Interviewer: The target is a DUF2635 domain-containing protein from Betaproteobacteria: MKVKAAPGVRVPMDGAPRKYITEENEVTVDESPYYLLRVRDRDLIRTDVPSNATTAMATPDTSSSTRMSKALPAPATDVVSQ

The starting antibody Fv, numbered sequentially along each chain, is: VH: QVQLQQSRAELARPGASVKMSCKASGYTFTDGVMQWVKQRPGQALEWIGYIRPGNGHTKNNQKFKDKATLTADKSSSTAYMQLSSLTSDDSAVYYCARSDNTMDYWGQGTTLTVSS VL: DIVLTQSPAILSVTPGDSVSLSCRASQSVINFVHWYQQRSHESPRLLITYTSRLASGIPSRFSGNGSGTDFTLNINSVETEDFGMYFCQQDYPTDSTFGGGTKLEIK

Structure prediction before any mutation:
Amino acid sequence: MKVKAAPGVRVPMDGAPRKYITEENEVTVDESPYYLLRVRDRDLIRTDVPSNATTAMATPDTSSSTRMSKALPAPATDVVSQ
Amino acid sequence: QVQLQQSRAELARPGASVKMSCKASGYTFTDGVMQWVKQRPGQALEWIGYIRPGNGHTKNNQKFKDKATLTADKSSSTAYMQLSSLTSDDSAVYYCARSDNTMDYWGQGTTLTVSS
Amino acid sequence: DIVLTQSPAILSVTPGDSVSLSCRASQSVINFVHWYQQRSHESPRLLITYTSRLASGIPSRFSGNGSGTDFTLNINSVETEDFGMYFCQQDYPTDSTFGGGTKLEIK
């Protein structure tokens, strides 16, 4: 899987404690317990997410907004990004 | 040991605001995120959002965007959640929680009762 | 939003029985499913991460499996301390949601 750190976070690489994953460097890592748990802890973000062809947004939030182009039951309200 | 101590139960009127707290101890408060979860009586859990106390970054469930405001005070190691424009639907137990690898730590919950 | 549907809503069993609790996602969540136990008047307790990985201190009678949209929590030989609510959670790709829960109760 491909990951980067959350904004303002540095995550040590497993087995190489002086190397860090940062918000600026995307790294390919194994789906090991170490990295999976760092994703669950919100310190790592997966960047190889299957495409819902959503343009990447530079926000302070960890964005996961999915915009479906396929026909879904339309809710009465539009979701506006903040 | 890691502890999350939540503020006491709240009683409020419709339309008011409340601010509840989650005091953390036993770890570095600025490491990771603090999450908030709602549970109405006899119902499922609802994820409200999280705050990263180290930099103040927040992520909220869209359903709670205008309802819940998450803040943190690094000097007291305390996370806060403010609920605004209270209605009876806001009556619930609210938990703060932290994940750290294979462990989760949960506060004891703060019960909010909104009554006319 | 991703909806998690848990079934059954209530599962009545005798201690010593083995059970399976179902969680179905409205769209694929890959393996980003976590399981929680909540005993009466207690905070939730993490059981399983990423479909099948036991959390620290959880007895081996708990196990999980599944992928994509269909997930299962298994309890081999239910003990009296296991009665309570069970919730699945997804956190893929962004916001977290919980299932409606399954109440495990004594028959």
């Amino acid at each position: 899987m491909k990951v980067k750190a959350a904004p303002g976070v540095r995550v040590p690489m497993d087995g190489a404690p002086r190397k860090y994953i940062t918000e600026e460097n995307e790294v390919t890592v194994d789906e090991s317990p170490y990295y999976l748990l760092r994703v669950r802890d919100r310190d790592l973000i997966r960047t190889d997410v299957p495409s819902n062809a959503t343009t990447a947004m530079a926000t302070p939030d960890t964005s996961s907004s999915t915009r479906m182009s396929k026909a879904l039951p339309a809710p009465a309200t539009d979701v506006v990004s903040q | 040991q890691v502890q999350l101590q939540q503020s006491r139960a709240e009683l409020a009127r419709p339309g008011a605001s409340v601010k509840m707290s989650c005091k953390a101890s036993g770890y570095t408060f600025t490491d990771g995120v603090m999450q908030w979860v709602k549970q109405r009586p006899g119902q499922a859990l609802e994820w409200i959002g999280y705050i990263r106390p180290g930099n103040g970054h927040t992520k909220n469930n869209q359903k709670f965007k205008d309802k819940a405001t998450l803040t943190a005070d690094k000097s007291s190691s305390t996370a806060y959640m403010q609920l605004s424009s209270l209605t009876s639907d806001d009556s619930a137990v609210y938990y703060c929680a932290r994940s750290d690898n294979t462990m989760d730590y949960w506060g004891q919950g703060t019960t909010l009762t909104v009554s006319s | 939003d991703i909806v998690l549907t848990q079934s059954p809503a209530i599962l009545s069993v005798t201690p010593g029985d083995s059970v399976s609790l179902s969680c179905r996602a409205s769209q694929s969540v890959i393996n980003f499913v976590h399981w929680y136990q909540q005993r009466s008047h207690e905070s939730p307790r993490l059981l399983i991460t990423y479909t099948s990985r036991l959390a620290s201190g959880i007895p081996s009678r708990f196990s999980g499996n599944g992928s994509g949209t269909d997930f299962t929590l298994n309890i081999n030989s239910v003990e009296t301390e296991d009665f309570g609510m069970y919730f699945c959670q997804q956190d893929y790709p962004t916001d977290s949601t919980f299932g409606g829960g399954t109440k495990l109760e004594i028959k």

Designer: All structures and outcomes here come from computation rather than measurement.

Interviewer: With H: and L: marking the antibody's heavy and light chains, would glycine in place of H:Ser99, tryptophan in place of L:Arg53 and serine in place of L:Tyr92 change binding?

Designer: Yes, predicted binding is far weaker. Originally H:Ser99 hydrogen-bonds to target Asp41, while L:Arg53 and L:Tyr92 rest against target Pro33 and Pro50. The variant has no reliable pose, so I cannot say which loss matters. The starting design remains the incumbent, our best so far.

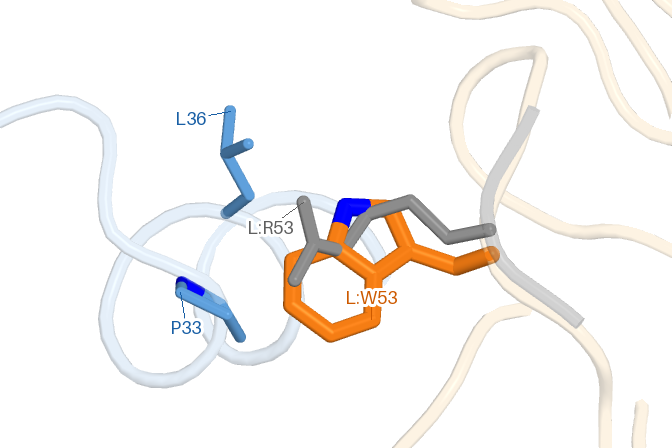
Tryptophan in place of L:Arg53 near target Pro33 and Leu36, with the old side chain gray, the new orange and target residues blue. In every panel, a dashed line is a polar contact in that particular model; the text counts only contacts that most of the models share.

Interviewer: Summarise the effect of tryptophan in place of H:Arg52, histidine in place of L:Tyr50 and lysine in place of L:Ser96.

Designer: Greatly reduced predicted binding, with no dependable placement. H:Arg52 forms a salt bridge with target Asp43, which tryptophan cannot do. L:Tyr50 lies against the target's helix at Leu36, Leu37 and Arg40. Lysine would also put positive charge near target Arg42, so each substitution could contribute.

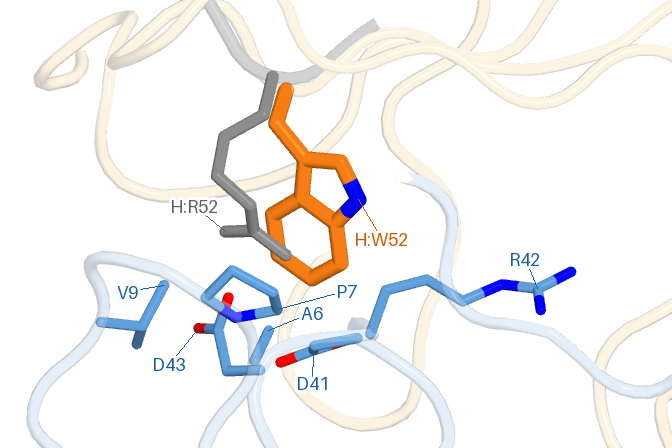
Tryptophan in place of H:Arg52, with target Val9, Arg42 and Asp43.

Interviewer: How do phenylalanine in place of H:His57 and lysine in place of H:Asp100 affect recognition?

Designer: Predicted recognition suffers badly. H:His57 only grazes target Asp61, and H:Asp100 sits near the similarly charged target Asp41, so reversing its charge looks attractive. Yet no convincing pose emerges, and the contacts do not explain why.

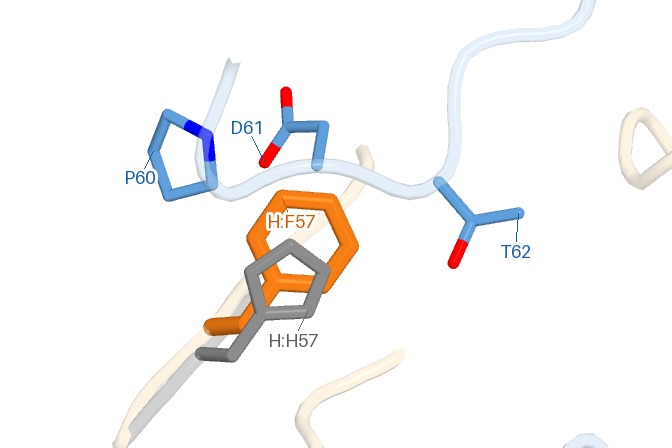
Phenylalanine in place of H:His57, with target Pro60, Asp61 and Thr62.

Interviewer: Does phenylalanine in place of H:His57, paired with proline in place of L:Asp95, outperform the incumbent?

Designer: It does in the predictions, and both substitutions carry forward. The pose shifts, and H:Phe57 nestles against target Pro7, Thr55 and Met57, a largely nonpolar patch suited to its ring. H:Gly56 and H:Thr58 gain backbone hydrogen bonds with target Ala58 and Ala56. L:Pro95 merely brushes target Asn52, though it may stiffen its loop. L:Thr49 loses contact with target Leu37, and L:Thr94 its bond to target Arg42.

Neither substitution earns sole credit, but the result casts suspicion on the previous step's lysine.

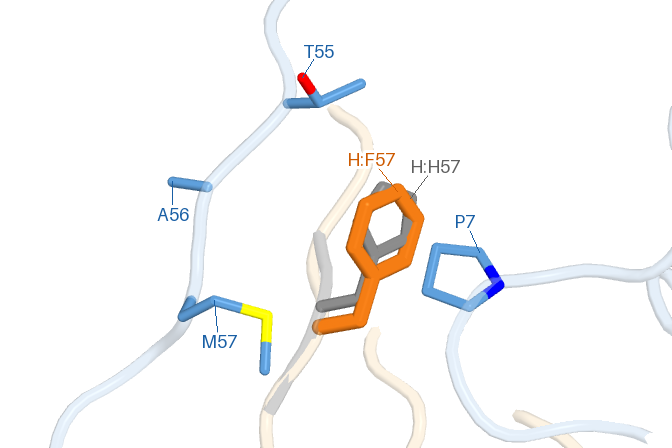
Phenylalanine in place of H:His57, with target Pro7, Thr55 and Met57.

Interviewer: Would aspartate in place of H:Tyr50, histidine in place of H:Phe57 and valine in place of L:Tyr92 leave binding any different?

Designer: Yes, it is modelled as far weaker, without a settled pose. H:Tyr50 supports target Arg42, and L:Tyr92 now lies against target Arg46 and Val49. Removing those rings and making H:Phe57's position more polar probably sacrifices packing at several sites.

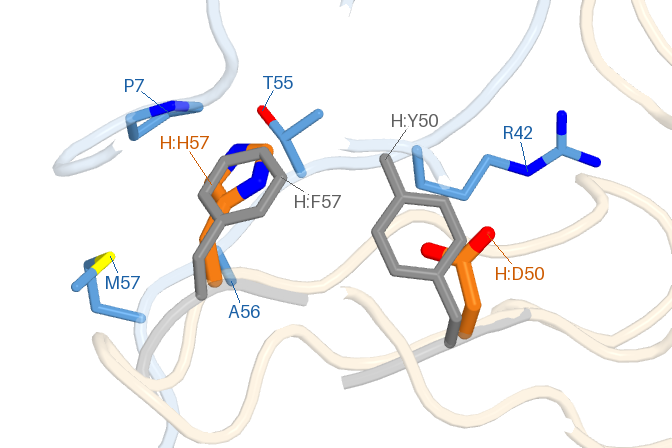
Histidine in place of H:Phe57 and aspartate in place of H:Tyr50, with target Pro7, Arg42 and Met57.

Interviewer: What follows from proline in place of H:Gly32, leucine in place of H:Val33 and lysine in place of H:Tyr50?

Designer: Sharply reduced binding is predicted. H:Val33 and H:Tyr50 both touch target Arg42, which leucine might crowd and lysine repel. H:Gly32 scarcely reaches target Asp43, but proline could distort its loop. With no trustworthy pose, these remain inferences.

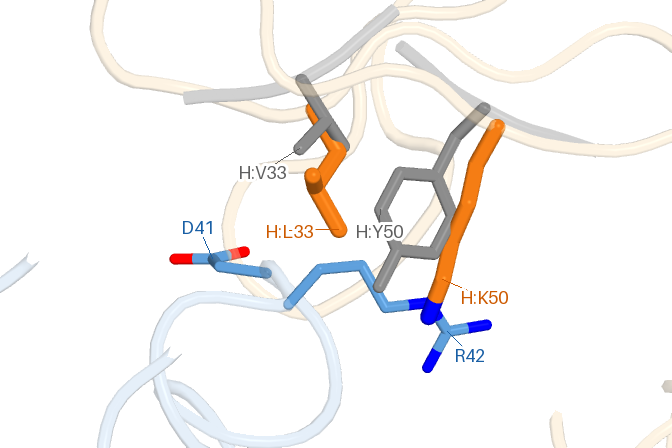
Lysine in place of H:Tyr50 and leucine in place of H:Val33, with target Asp41 and Arg42.

Interviewer: Help me understand recognition with methionine in place of H:Arg52 and serine in place of H:Lys59.

Designer: It is expected to suffer greatly, and placement becomes uncertain. Methionine might preserve H:Arg52's contact with target Val9, but cannot replace its salt bridge or its hydrogen bond to the target's Arg42 backbone. Serine probably lacks H:Lys59's reach across target Ala53 and Thr55.

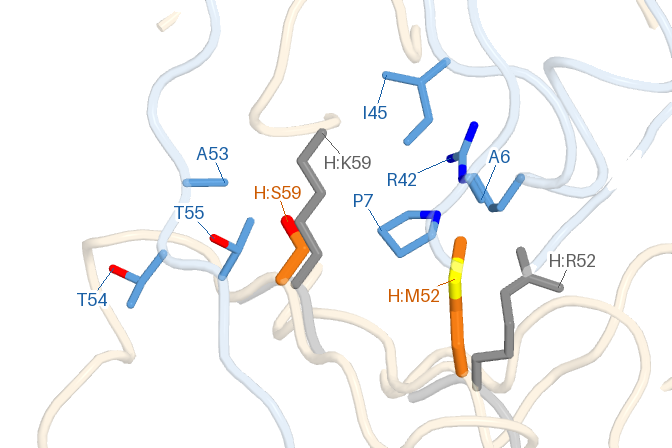
Methionine in place of H:Arg52 and serine in place of H:Lys59, with target Arg42, Ala53 and Thr55.

Interviewer: Do serine in place of H:Gly56 and methionine in place of L:Arg53 beat the incumbent?

Designer: No, predicted binding falls far short. In a shifted pose, L:Met53 meets target Ser51, whereas arginine meets target Pro33. H:Ser56 loses the backbone bond to target Ala58. Also gone are H:Thr58's side-chain bond to target Ala56, H:Lys59's contact with target Thr55 and H:Gln62's bond to target Thr54. Glycine may permit a close backbone fit, though this step does not isolate it.

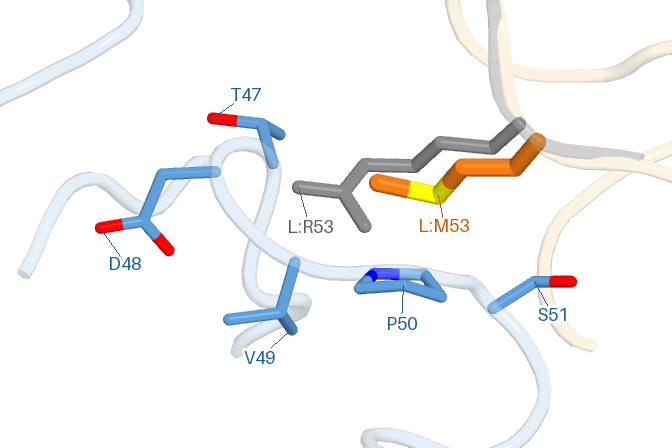
Methionine in place of L:Arg53, with target Val49, Pro50 and Ser51.

Interviewer: Would valine in place of H:Ile51, with methionine in place of both H:Arg52 and H:Gly56, alter binding?

Designer: Yes, computed binding is much weaker, with no clear pose. H:Ile51 hardly meets target Ala58, so the likelier causes are losing arginine's pairing with target Asp43 and adding bulk where glycine approaches the target's backbone.

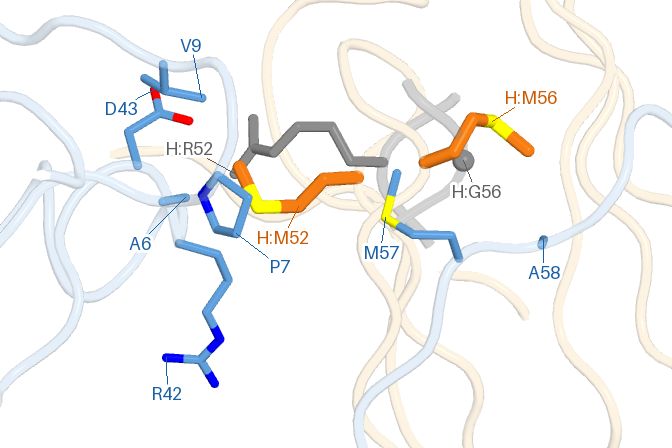
Methionine in place of both H:Arg52 and H:Gly56, with target Arg42, Asp43 and Ala58.

Interviewer: Sum up tyrosine in place of H:Arg52, aspartate in place of L:Tyr92 and isoleucine in place of L:Pro93.

Designer: Much reduced predicted binding, and an unresolved pose. Tyrosine offers no positive charge to target Asp43. Aspartate might attract target Arg46, but lacks the ring that covers it and target Val49. L:Pro93 only skims target Pro50, leaving isoleucine's role unclear.

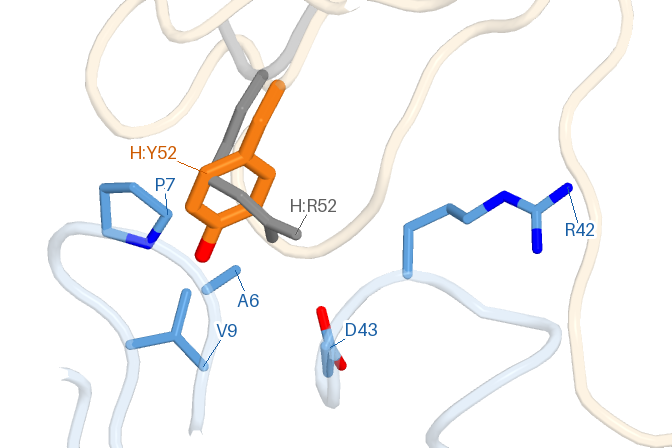
Tyrosine in place of H:Arg52, with target Val9, Arg42 and Asp43.

Interviewer: What happens to recognition with aspartate in place of H:Gln35, tyrosine in place of H:Asp104 and histidine in place of L:Thr94?

Designer: It suffers severely in the predictions, which give no firm placement. Tyrosine removes the charge that pairs H:Asp104 with target Arg40, and aspartate at H:Gln35, on that arginine's fringe, apparently cannot compensate. Histidine may also disturb L:Thr94's fit along target Ser51, Asn52 and Ala53.

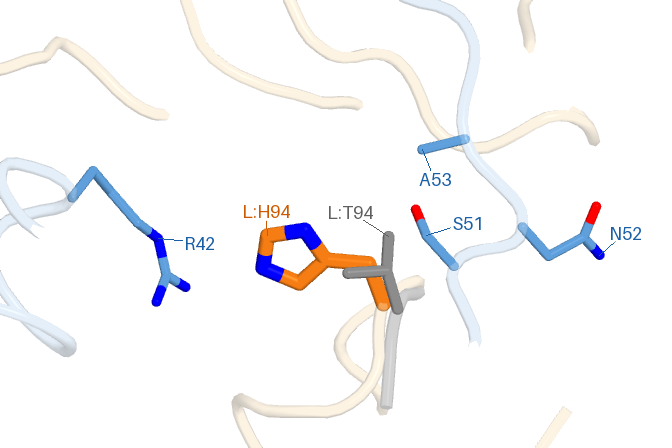
Histidine in place of L:Thr94, with target Ser51, Asn52 and Ala53.

Interviewer: Is the incumbent outperformed with asparagine in place of both H:Tyr50 and L:Tyr50, plus glutamate in place of H:Asp104?

Designer: No, the variant is predicted to underperform badly, lacking a credible pose. Asparagine offers much less surface than the tyrosines lying against target Arg42, Leu36 and Arg40. Glutamate keeps the charge for target Arg40, although its extra length might misalign the salt bridge.

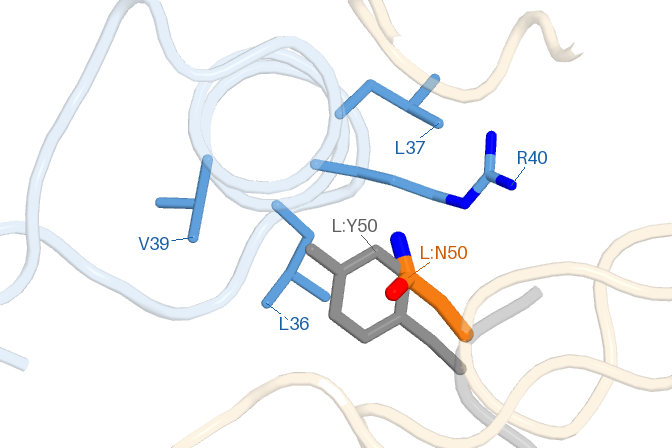
Asparagine in place of L:Tyr50, with target Leu36, Leu37 and Arg40.

Interviewer: Would tyrosine in place of H:Phe57 and leucine in place of L:Ile30 make a difference?

Designer: No, predicted binding is essentially unchanged, so the incumbent stays. Although the pose shifts, tyrosine covers the same target Pro7, Thr55 and Met57, suggesting that either ring serves. Leucine, like isoleucine, makes only glancing contact with target Arg46.

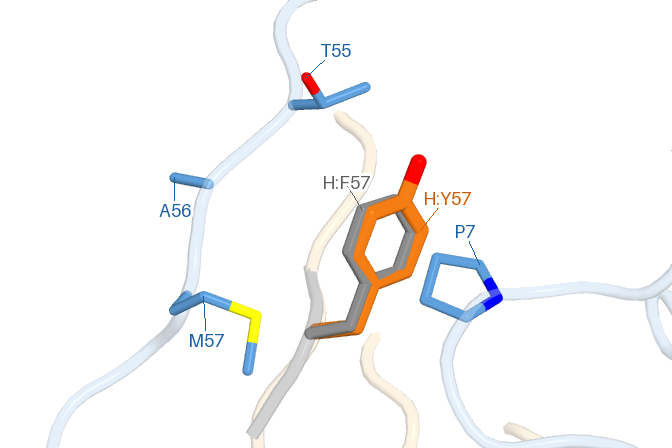
Tyrosine in place of H:Phe57, with target Pro7, Thr55 and Met57.

Interviewer: What is the consequence of valine in place of H:Tyr50 and tryptophan in place of H:Arg52?

Designer: Greatly reduced modelled binding, with no secure pose. Both original residues engage target Arg42, and the arginine also pairs with target Asp43. Hydrophobic replacements apparently cannot reproduce that combination of shape and charge.

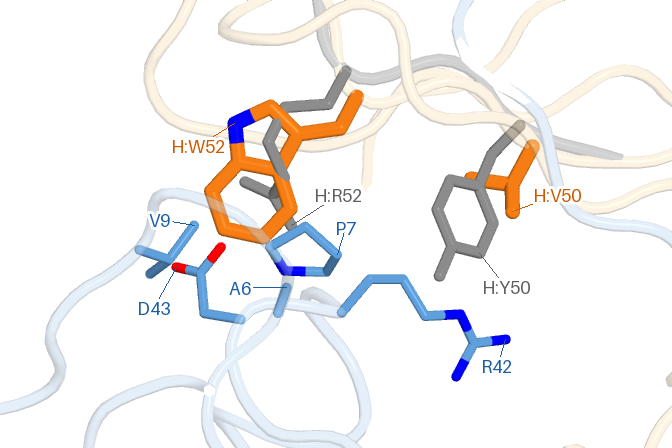
Tryptophan in place of H:Arg52 and valine in place of H:Tyr50, with target Arg42 and Asp43.

Interviewer: How does recognition fare with tyrosine in place of H:Gly56, isoleucine in place of H:Thr58 and tryptophan in place of H:Lys59?

Designer: It is predicted to suffer heavily. In the incumbent, this stretch runs alongside target Ala53 to Ala58. Isoleucine lacks the hydroxyl that H:Thr58 offers the target's Ala56 backbone, and the large rings may obstruct backbone pairing, though the variant's pose is too uncertain to tell.

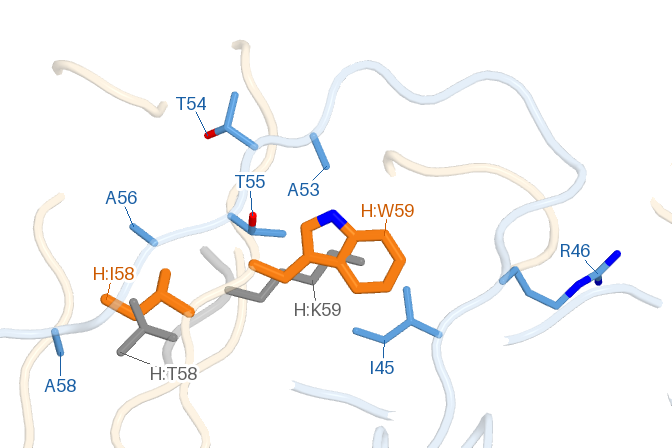
Tryptophan in place of H:Lys59 and isoleucine in place of H:Thr58, with target Ala53, Thr55 and Ala56.

Interviewer: Do serine in place of H:Asn101, lysine in place of L:Asn31 and glutamine in place of L:Pro93 outperform the incumbent?

Designer: Yes, predicted binding improves, and all three carry forward. H:Ser101 keeps the backbone bond to target Asp41 but gives up asparagine's bond to target Arg38. L:Gln93 settles against target Pro50, which proline only grazes. L:Lys31 has no lasting contact, where asparagine brushes target Glu31.

Elsewhere, L:Phe32 gains contact with target Glu31 and H:Lys19 a hydrogen bond to target Ser63, while L:Thr94 leaves target Ala53. The gains may outweigh the losses, but no single substitution can be credited.

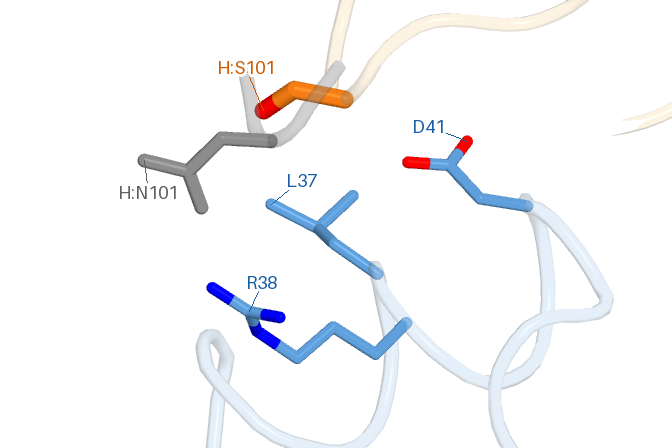
Serine in place of H:Asn101, with target Leu37, Arg38 and Asp41.

Interviewer: Would glutamate in place of L:Tyr50, proline in place of L:Arg53 and glycine in place of L:Pro95 change binding?

Designer: Yes, it is expected to be far weaker, with no reliable pose. Glutamate would bring charge against target Leu36 and Leu37, where tyrosine provides a ring. Proline could reshape the loop meeting target Pro33, and glycine could loosen the one near target Asn52.

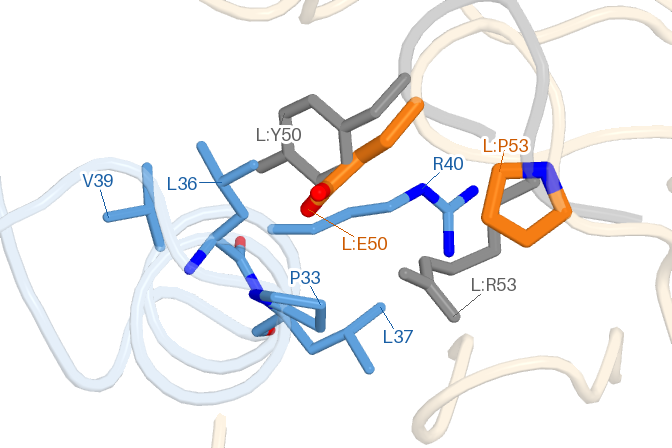
Glutamate in place of L:Tyr50 and proline in place of L:Arg53, with target Pro33, Leu36 and Arg40.

Interviewer: Which design is best overall?

Designer: The one carrying H:Phe57, H:Ser101, L:Lys31, L:Gln93 and L:Pro95. It has a confidently modelled interface and is predicted to bind far better than the start: VH: QVQLQQSRAELARPGASVKMSCKASGYTFTDGVMQWVKQRPGQALEWIGYIRPGNGFTKNNQKFKDKATLTADKSSSTAYMQLSSLTSDDSAVYYCARSDSTMDYWGQGTTLTVSS VL: DIVLTQSPAILSVTPGDSVSLSCRASQSVIKFVHWYQQRSHESPRLLITYTSRLASGIPSRFSGNGSGTDFTLNINSVETEDFGMYFCQQDYQTPSTFGGGTKLEIK

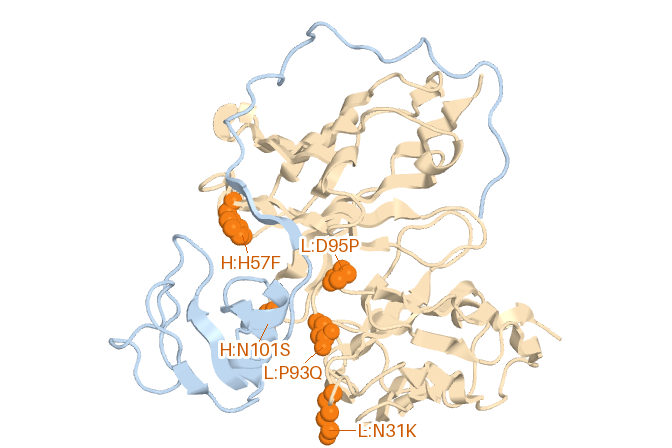
The whole final complex, with the target pale blue, the binder pale orange and side chains that differ from the start as orange spheres.

Interviewer: What does this target want from a binder?

Designer: The predictions favor matched charges supported by aromatic rings. H:Arg52 pairs with target Asp43, H:Asp104 with target Arg40 and L:Asp91 with target Arg42. H:Tyr50 and L:Tyr50 lie against those arginines, and L:Tyr92 covers target Arg46 and Val49.

They also favor phenylalanine or tyrosine at H:57, against target Pro7, Thr55 and Met57, flanked by H:Gly56 and H:Thr58 bonding to the target's backbone.

They argue against removing H:Arg52's charge, trading the interface tyrosines for smaller or charged residues, enlarging H:Gly56, or assuming that a charge reversal at H:Asp100 helps. Because the substitutions come in groups, each of these preferences remains an inference.